The target is a bacterial DUF4440 domain-containing protein.

Target sequence: MSKNFNTFFTLCLISLFIISCETNTTFDIERARSDIDKQNKKYMEFYNGGDAFGVASLHTDDAIVMPPNIDLIKGKTAIEKVISDEISAGATDLVFTTLDMYGSEDYVTEVGRYSLNVKDNGEIIMNDSGKYVVLWKHISKNNWLMKADIWNSDLPIKK

Starting minibinder sequence: SLGTLRTAARHAQILYRLYKIGMGRQPLDVMRELAEAALAAAERDPDPLAPRYAELFRRLIDAIDRDDEAAMQRVMDDFERLQR

Predicted complex (target, then binder):
């Protein structure tokens, strides 16, 4: 009688613990990848459409962007200004190609390649291509925003 | 032609802005190649302003080679004056 009662409590406690652990460990990287791909598509649409505010809106309020050869840029307002300056100088035809994504429910790291053109009155005066790492922050449901972004050109430095 | 020289000056100003806002060193390399071609064209151009453009493109090439950003900026300011 005593032995069977203790065995029943033990099995019940183990069962509850197992259920609790399983519900806390699931992360769907493929769902996160799909949602982040949509954000990258919006980024390209905003940038190529000349909408610096739209591009900045894809960042967290405290985001950091790290372009080559200048100091880092912090905050959504400063990011918008840099993007506006790029677009007004003629940067366009921005394309991202995702190479890999990995992370967790809260943060995903994306590695990718970029290319763009700089145009003046329809004439390409420069092109660029390179690679980036972006830290994506999960805000809610399907909503991911950029928290950190570092990138640099693949083109040779001539000196 | 004078139009070609003015277009080259405008492109140099665009490339300089791209360099300043963090597009890396690529804009300077493109700008140096542009300036060499424009200098050669200006030296052959009969327009009375062509010698002024030749001087500015020569100064620009020298400033890029010395990594002298203040000198690059002064050339950009002089291009703007010529285009007014």
């Amino acid at each position: 009688m005593s032995k069977n009662f203790n065995t029943f409590f033990t099995l019940c406690l183990i069962s509850l613990f197992i259920i609790s652990c399983e519900t806390n460990t699931t992360f769907d990287i493929e769902r996160a990848r799909s949602d982040i791909d949509k954000q990258n598509k919006k980024y390209m649409e905003f940038y190529n459409g000349g909408d610096a505010f739209g591009v900045a809106s894809l960042h967290t309020d405290d985001a950091i962007v790290m372009p080559p050869n200048i100091d880092l840029i912090k905050g959504k307002t400063a990011i918008e200004k840099v993007i506006s300056d790029e677009i007004s100088a003629g940067a366009t035809d921005l394309v991202f190609t995702t190479l890999d994504m990995y992370g967790s429910e809260d943060y995903v790291t994306e590695v990718g390649r970029y290319s763009l053109n700089v145009k003046d009155n329809g004439e390409i005066i420069m092109n660029d291509s390179g690679k980036y790492v972006v830290l994506w922050k999960h805000i809610s449901k399907n909503n991911w925003l950029m928290k950190a972004d570092i990138w640099n050109s693949d083109l040779p430095i001539k000196k | 032609s004078l139009g070609t020289l003015r277009t080259a000056a405008r492109h140099a100003q665009i490339l300089y802005r791209l360099y300043k806002i963090g597009m890396g060193r690529q804009p300077l390399d493109v700008m140096r190649e542009l300036a060499e071609a424009a200098l050669a064209a200006a030296e052959r151009d009969p327009d009375p302003l062509a010698p002024r453009y030749a001087e500015l493109f020569r100064r620009l090439i020298d400033a890029i080679d010395r990594d002298d950003e203040a000198a690059m900026q002064r050339v950009m300011d002089d291009f703007e004056r010529l285009q007014r």

Every structure and outcome described here is computed, and none rests on a binding measurement.

Trial 1 puts glutamine in place of His11 and tyrosine in place of both Ile14 and Leu15, all in the binder's first helix. On the target, His11 hydrogen-bonds to Asp120 and touches Ile125, Ile14 meets Ala89, Asp120 and Ile125, and Leu15 rests on Met126. The variant scores far below the starting design, which remains the incumbent. No reliable bound arrangement emerges. The tyrosine rings may crowd the interface, but no single substitution can be blamed.

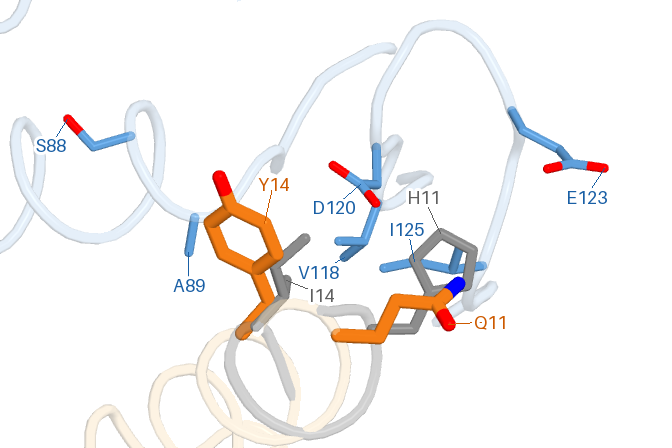
Tyrosine in place of Ile14 and glutamine in place of His11 near target Ala89, Asp120 and Ile125, with old side chains gray, new ones orange and target residues blue. Here and below, any dashes link polar atoms that lie close in one sampled model; the text counts only contacts that most of the models share.

Trial 2 has phenylalanine in place of Leu18, which lies against target Ala89 and Val118. Predicted binding is reduced. The ring keeps those partners and adds target Glu86 and Ala91, while binder Ile21 loses target Asp85. Accommodating the larger side chain may shift the helix unfavorably.

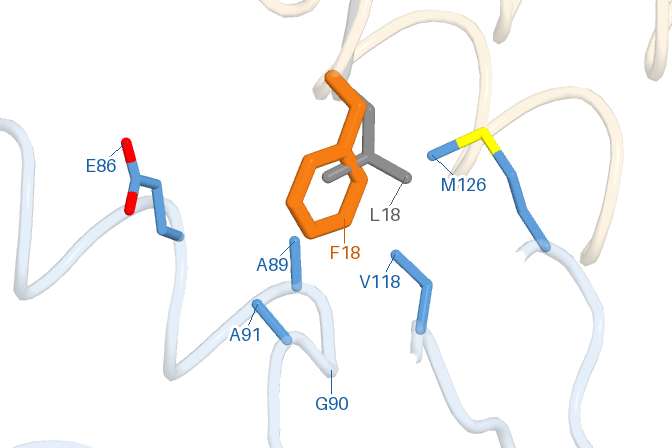
Phenylalanine in place of Leu18, with target Glu86, Ala89, Ala91 and Val118.

Trial 3 sets phenylalanine in place of Pro27, a second-helix residue touching target Met126. Predicted binding is essentially unchanged, so proline stays. The ring reaches target Val118 as well as Met126, but binder Met23 loses target Leu116, and the gains and losses may cancel.

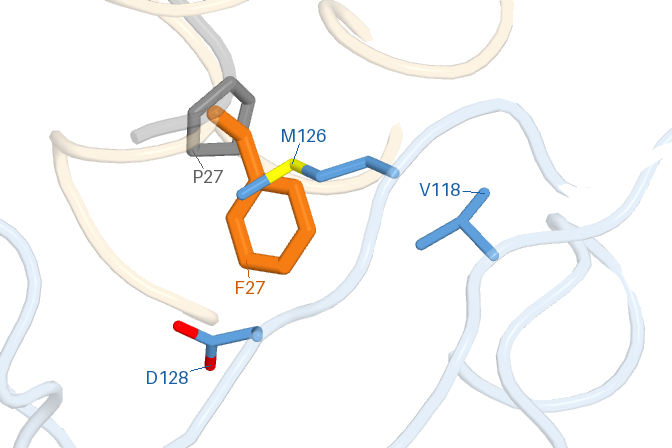
Phenylalanine in place of Pro27, beside target Val118 and Met126.

Trial 4 uses glutamine in place of Met23, which contacts target Leu116 from the loop between the first two helices. It scores below the incumbent. Gln23 gives up that contact for a hydrogen bond to target Glu86, apparently a poor exchange for hydrophobic packing.

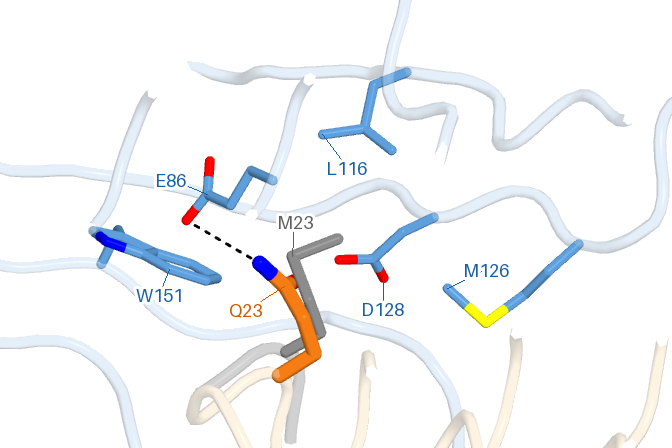
Glutamine in place of Met23, near target Glu86, Leu116 and Trp151.

Trial 5 introduces arginine in place of Leu34, a second-helix residue with no consistent target contact. Predicted binding is improved, and this design becomes the incumbent. Arg34 lies against target Ile125 and hydrogen-bonds to its backbone. Arginine's length and polar tip probably let it engage a strand that leucine cannot reach.

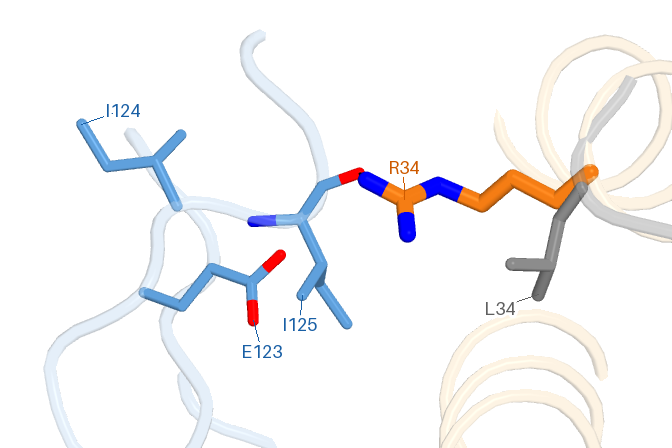
Arginine in place of Leu34, beside target Glu123, Ile124 and Ile125.

Trial 6 combines glutamine in place of His11, arginine in place of Gln26 and serine in place of Asp29. On the target, His11 engages Asp120 and Ile125, Gln26 touches Met126 and Leu155, and Asp29 leans on Lys158 and hydrogen-bonds to its backbone. The combination scores above the incumbent, and all three substitutions carry forward.

Gln11 adds a hydrogen bond to target Glu123. Arg26 adds contact with target Asp128 and hydrogen bonds to Asn127, including its backbone. Ser29 retains only the backbone bond, and binder Arg34 loses its bond to target Ile125. The wider polar network plausibly helps, though the credit cannot be divided. Gln11 is evidently tolerated here, which casts suspicion on the tyrosines of trial 1.

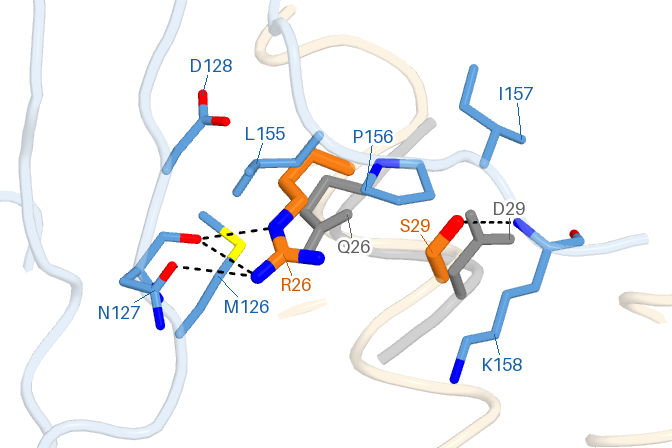
Arginine in place of Gln26 and serine in place of Asp29, with target Asn127, Asp128 and Lys158.

Trial 7 brings methionine in place of Leu15, phenylalanine in place of Leu18 and alanine in place of Gly24. On the target, Leu15 covers Ile125 and Met126, Leu18 meets Ala89 and Val118, and Gly24 grazes Pro68 and Asn69. Predicted binding is greatly reduced. Met15 loses target Met126, which Phe18 now touches, and Ala24 only brushes target Ile157. Binder Ile21, Met23 and Arg25 also shed contacts, suggesting a displaced loop. Phe18 is unfavorable alone, but its share of this larger loss is unknown.

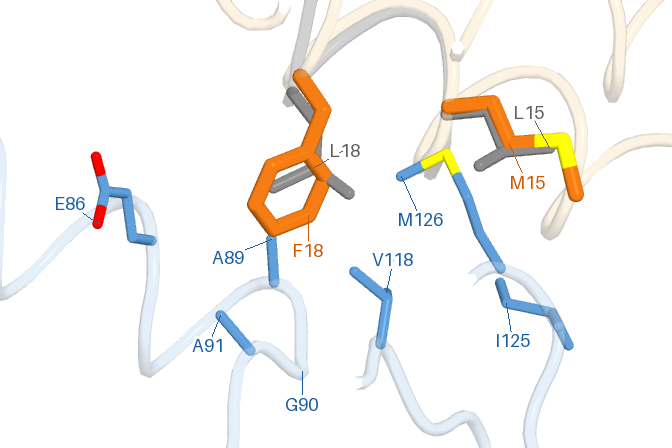
Phenylalanine in place of Leu18 and methionine in place of Leu15, near target Ala89, Val118, Ile125 and Met126.

Trial 8 puts methionine in place of Ile14, which sits against target Ala89, Asp120 and Ile125. The substitution is predicted to diminish binding. Met14 loses target Ala89, and binder Arg26 loses a hydrogen bond to target Asn127. Compact, branched isoleucine seems to fill this spot better than a flexible chain.

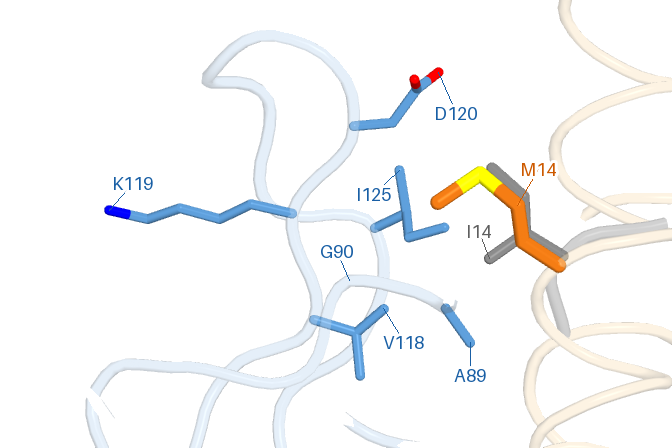
Methionine in place of Ile14, with target Ala89, Asp120 and Ile125.

Trial 9 has arginine in place of Leu49, a third-helix residue without a regular target partner. It scores level with the incumbent and is not kept. Arg49 finds no partner either, presumably because it lies away from the interface.

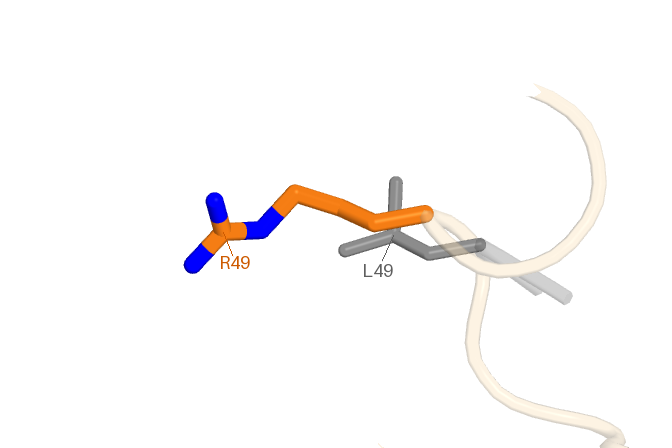
Arginine in place of Leu49, with no target residue near enough to draw.

Trial 10 tests threonine in place of Ile21, which rests on Asp85 and Glu86 of a target helix. Predicted binding is reduced. Thr21 only skims target Ile70, Val82 and Asp85. Even acidic side chains offer carbon stems for packing, and threonine is probably too small to cover them.

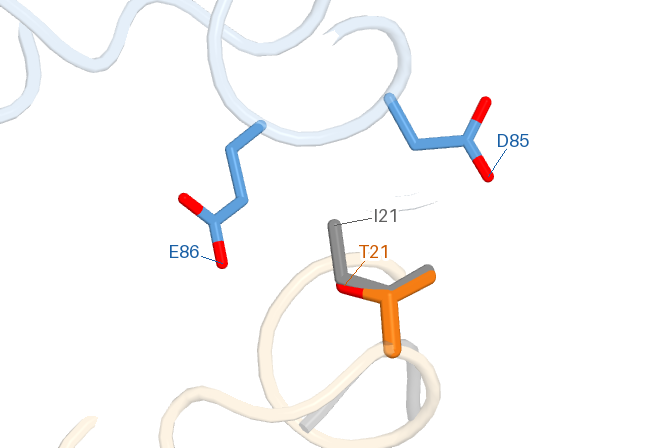
Threonine in place of Ile21, beside target Asp85 and Glu86.

Trial 11 uses glutamine in place of Glu33, the second-helix residue that forms a salt bridge with target Lys158. Predicted binding is about the same, and glutamate stays. Gln33 has no lasting target contact, while binder Ser29 gains target Ile157. The bridge may be worth little, as is common for charge pairs exposed to water.

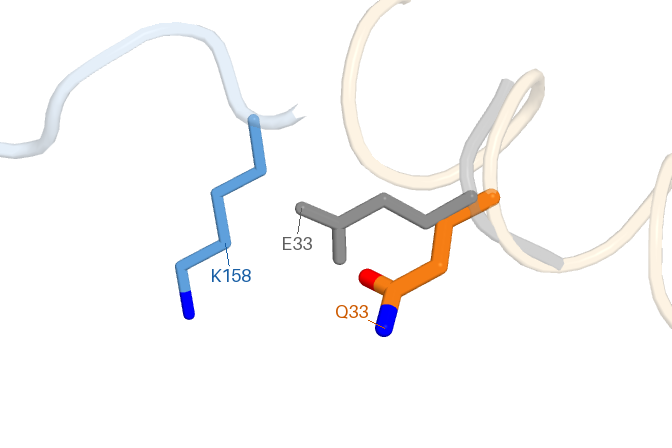
Glutamine in place of Glu33, near target Lys158.

Trial 12 sets methionine in place of Gly22, a loop residue in faint contact with target Pro67, Pro68, Ile70 and Trp151. The variant scores on a par with the incumbent, which stands. Met22 nestles among target Pro67, Ile73, Val82, Ile83, Glu86 and Trp151. These contacts do not explain the lack of gain, although losing glycine's backbone freedom could offset them.

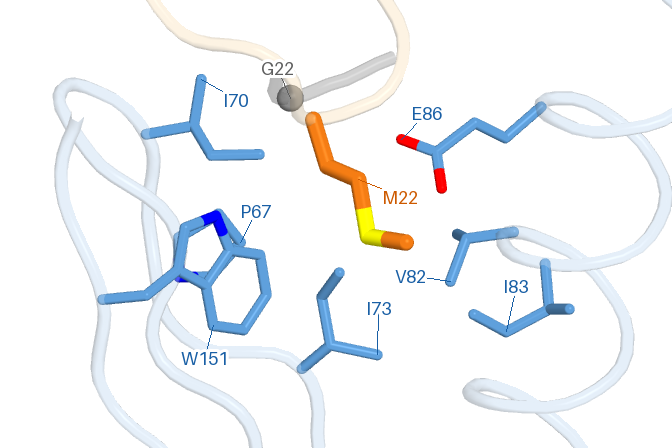
Methionine in place of Gly22, among target Pro67, Ile73, Val82, Ile83 and Trp151.

Trial 13 joins aspartate in place of Ile14, alanine in place of Pro27 and tryptophan in place of Ser29. On the target, Ile14 contacts Ala89, Asp120 and Ile125, Pro27 touches Met126, and Ser29 hydrogen-bonds to the Lys158 backbone. Together the substitutions are predicted to diminish binding sharply. Asp14 loses target Ile125 and brings its negative charge close to target Asp120. Ala27 keeps proline's partner, and Trp29 lies on target Ile157 and Lys158 without the hydrogen bond. Charge repulsion is a plausible contributor, though it is not tested alone.

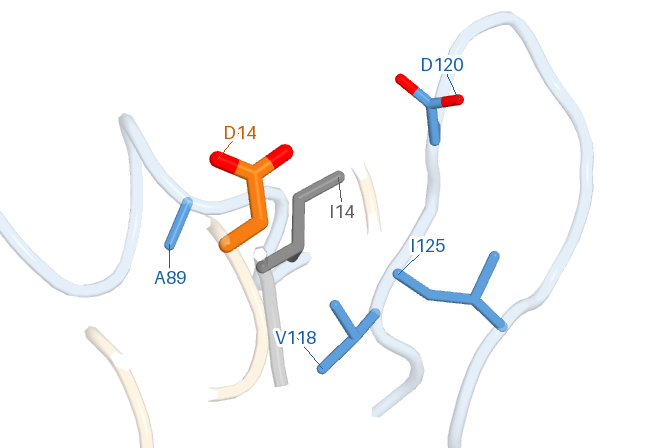
Aspartate in place of Ile14, with target Ala89, Asp120 and Ile125.

Trial 14 introduces histidine in place of Ser29, whose contact is the hydrogen bond to the backbone of target Lys158. This is predicted to boost binding, and the variant becomes the incumbent. His29 lies along target Pro156, Ile157 and Lys158. Binder Arg25 leaves target Ile157 and hydrogen-bonds to the Lys158 backbone, partly through its own backbone. The modest ring may seat this target loop more snugly against the second helix.

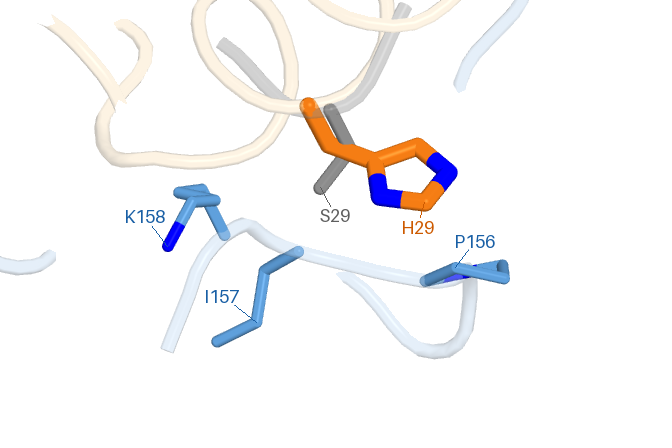
Histidine in place of Ser29, beside target Pro156, Ile157 and Lys158.

Trial 15 combines tyrosine in place of Arg25, tryptophan in place of Val30 and, in the third helix, tyrosine in place of Ile64. On the target, Arg25 touches Asn69 and bonds to Lys158, Val30 meets Met126, and Ile64 touches Lys158. The result scores far below the incumbent. Tyr25 contacts target Asn69 and Ile157 but lacks the backbone bonds, Trp30 spreads over target Ile125, Met126 and Asn127, and Tyr64 scarcely reaches Ile157. Binder Leu28 and His29 also lose contacts with the target loop, so the added bulk may collectively dislodge it.

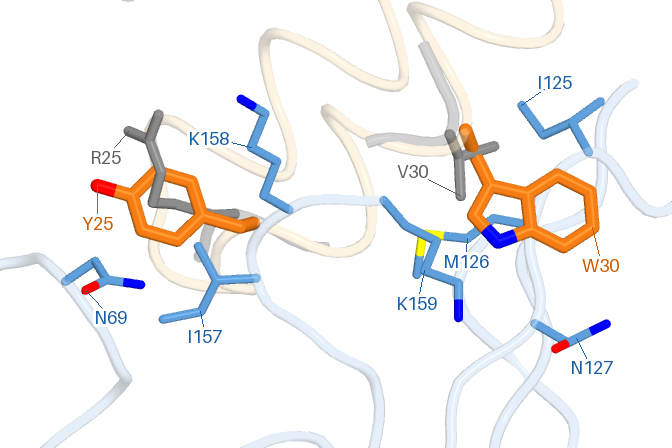
Tyrosine in place of Arg25 and tryptophan in place of Val30, near target Asn69, Met126, Ile157 and Lys158.

Trial 16 puts serine in place of Arg26, which lies across target Met126, Asp128 and Leu155 and hydrogen-bonds to Asn127 and the Pro156 backbone. Predicted binding is greatly reduced. Ser26 keeps only target Leu155 and adds a bond to Ser153, while binder Arg25 loses its bonds to target Lys158. Serine appears too short to link the target's strand and loop as arginine does.

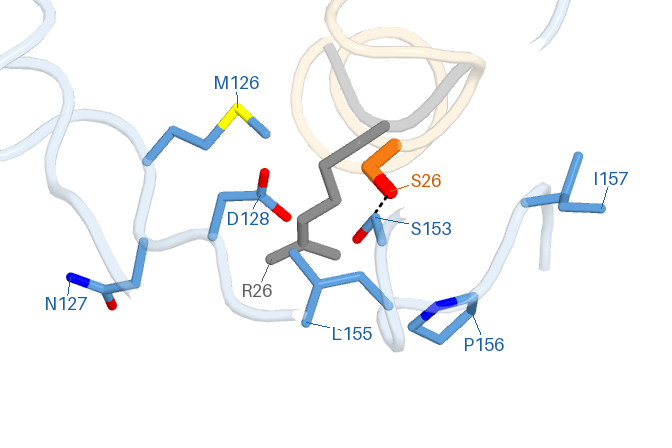
Serine in place of Arg26, with target Asn127, Asp128, Ser153 and Leu155.

Trial 17 has leucine in place of Arg26, the residue spanning target Met126 to Asp128, Leu155 and Pro156. It scores far below the incumbent. Leu26 preserves the packing against target Met126, Asp128 and Leu155 but makes no hydrogen bonds. As with serine, binder Arg25 loses its bonds to target Lys158, and binder Met23 loses target Met126. Packing alone seems unable to replace arginine's polar network.

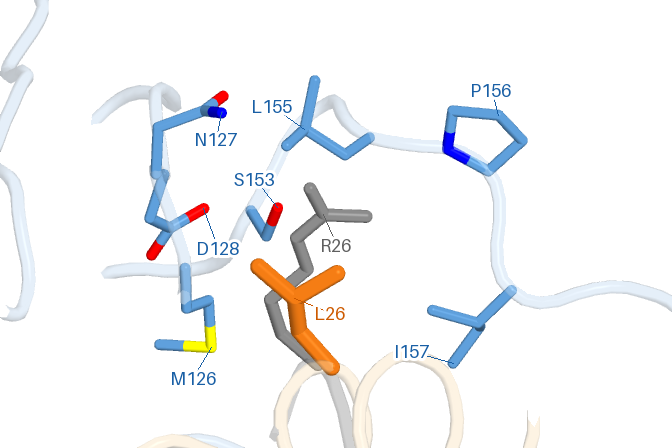
Leucine in place of Arg26, with target Met126, Asn127, Asp128 and Leu155.

The best design overall is the incumbent from trial 14, carrying Gln11, Arg26, His29 and Arg34. It scores far above the starting design, and its interface is predicted with confidence.

Final sequence: SLGTLRTAARQAQILYRLYKIGMGRRPLHVMRERAEAALAAAERDPDPLAPRYAELFRRLIDAIDRDDEAAMQRVMDDFERLQR

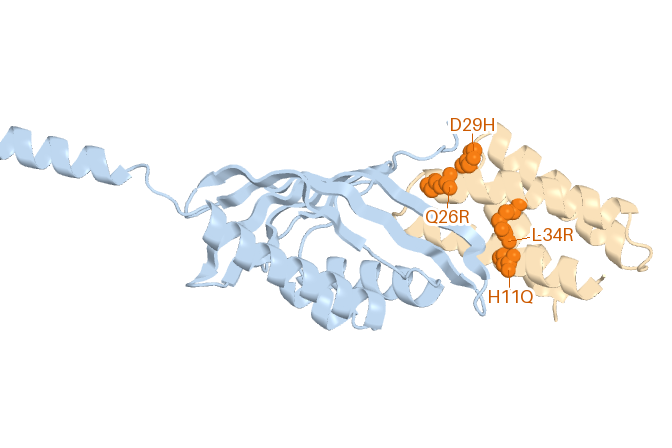
The whole final complex, with the target pale blue, the binder pale orange and side chains that differ from the start as orange spheres.

The predictions favor a binder with medium-sized nonpolar side chains at the center of its interface. Binder Ile14 and Leu18 cover the target patch of Ala89, Val118 and Ile125, Ile21 rests on the target helix, and Met23 reaches target Leu116, Met126 and Trp151. Each scores above the single substitution tried there. Binder Leu15, Pro27 and Val30 complete the packing around target Met126.

Around that center, the predictions favor polar side chains that reach the target's strand and loop. The clearest case is arginine at binder position 26, hydrogen-bonded to target Asn127 and Pro156. Histidine at 29 lies along target Pro156 to Lys158, with binder Arg25 holding that loop's backbone. Arginine at 34 touches target Ile125 and, in the final complex, forms a salt bridge with Glu123. Binder Arg10 and Gln11 engage target Asp120, although their separate contributions are untested.

The predictions disfavor a shorter or purely nonpolar residue at binder position 26, phenylalanine at 18, and polar replacements such as threonine at 21 or glutamine at 23. Less certainly, because the substitutions come in groups, they disfavor an acid beside target Asp120 and several large aromatic rings at once. Extra contacts alone, as at positions 22 and 27, need not improve predicted binding.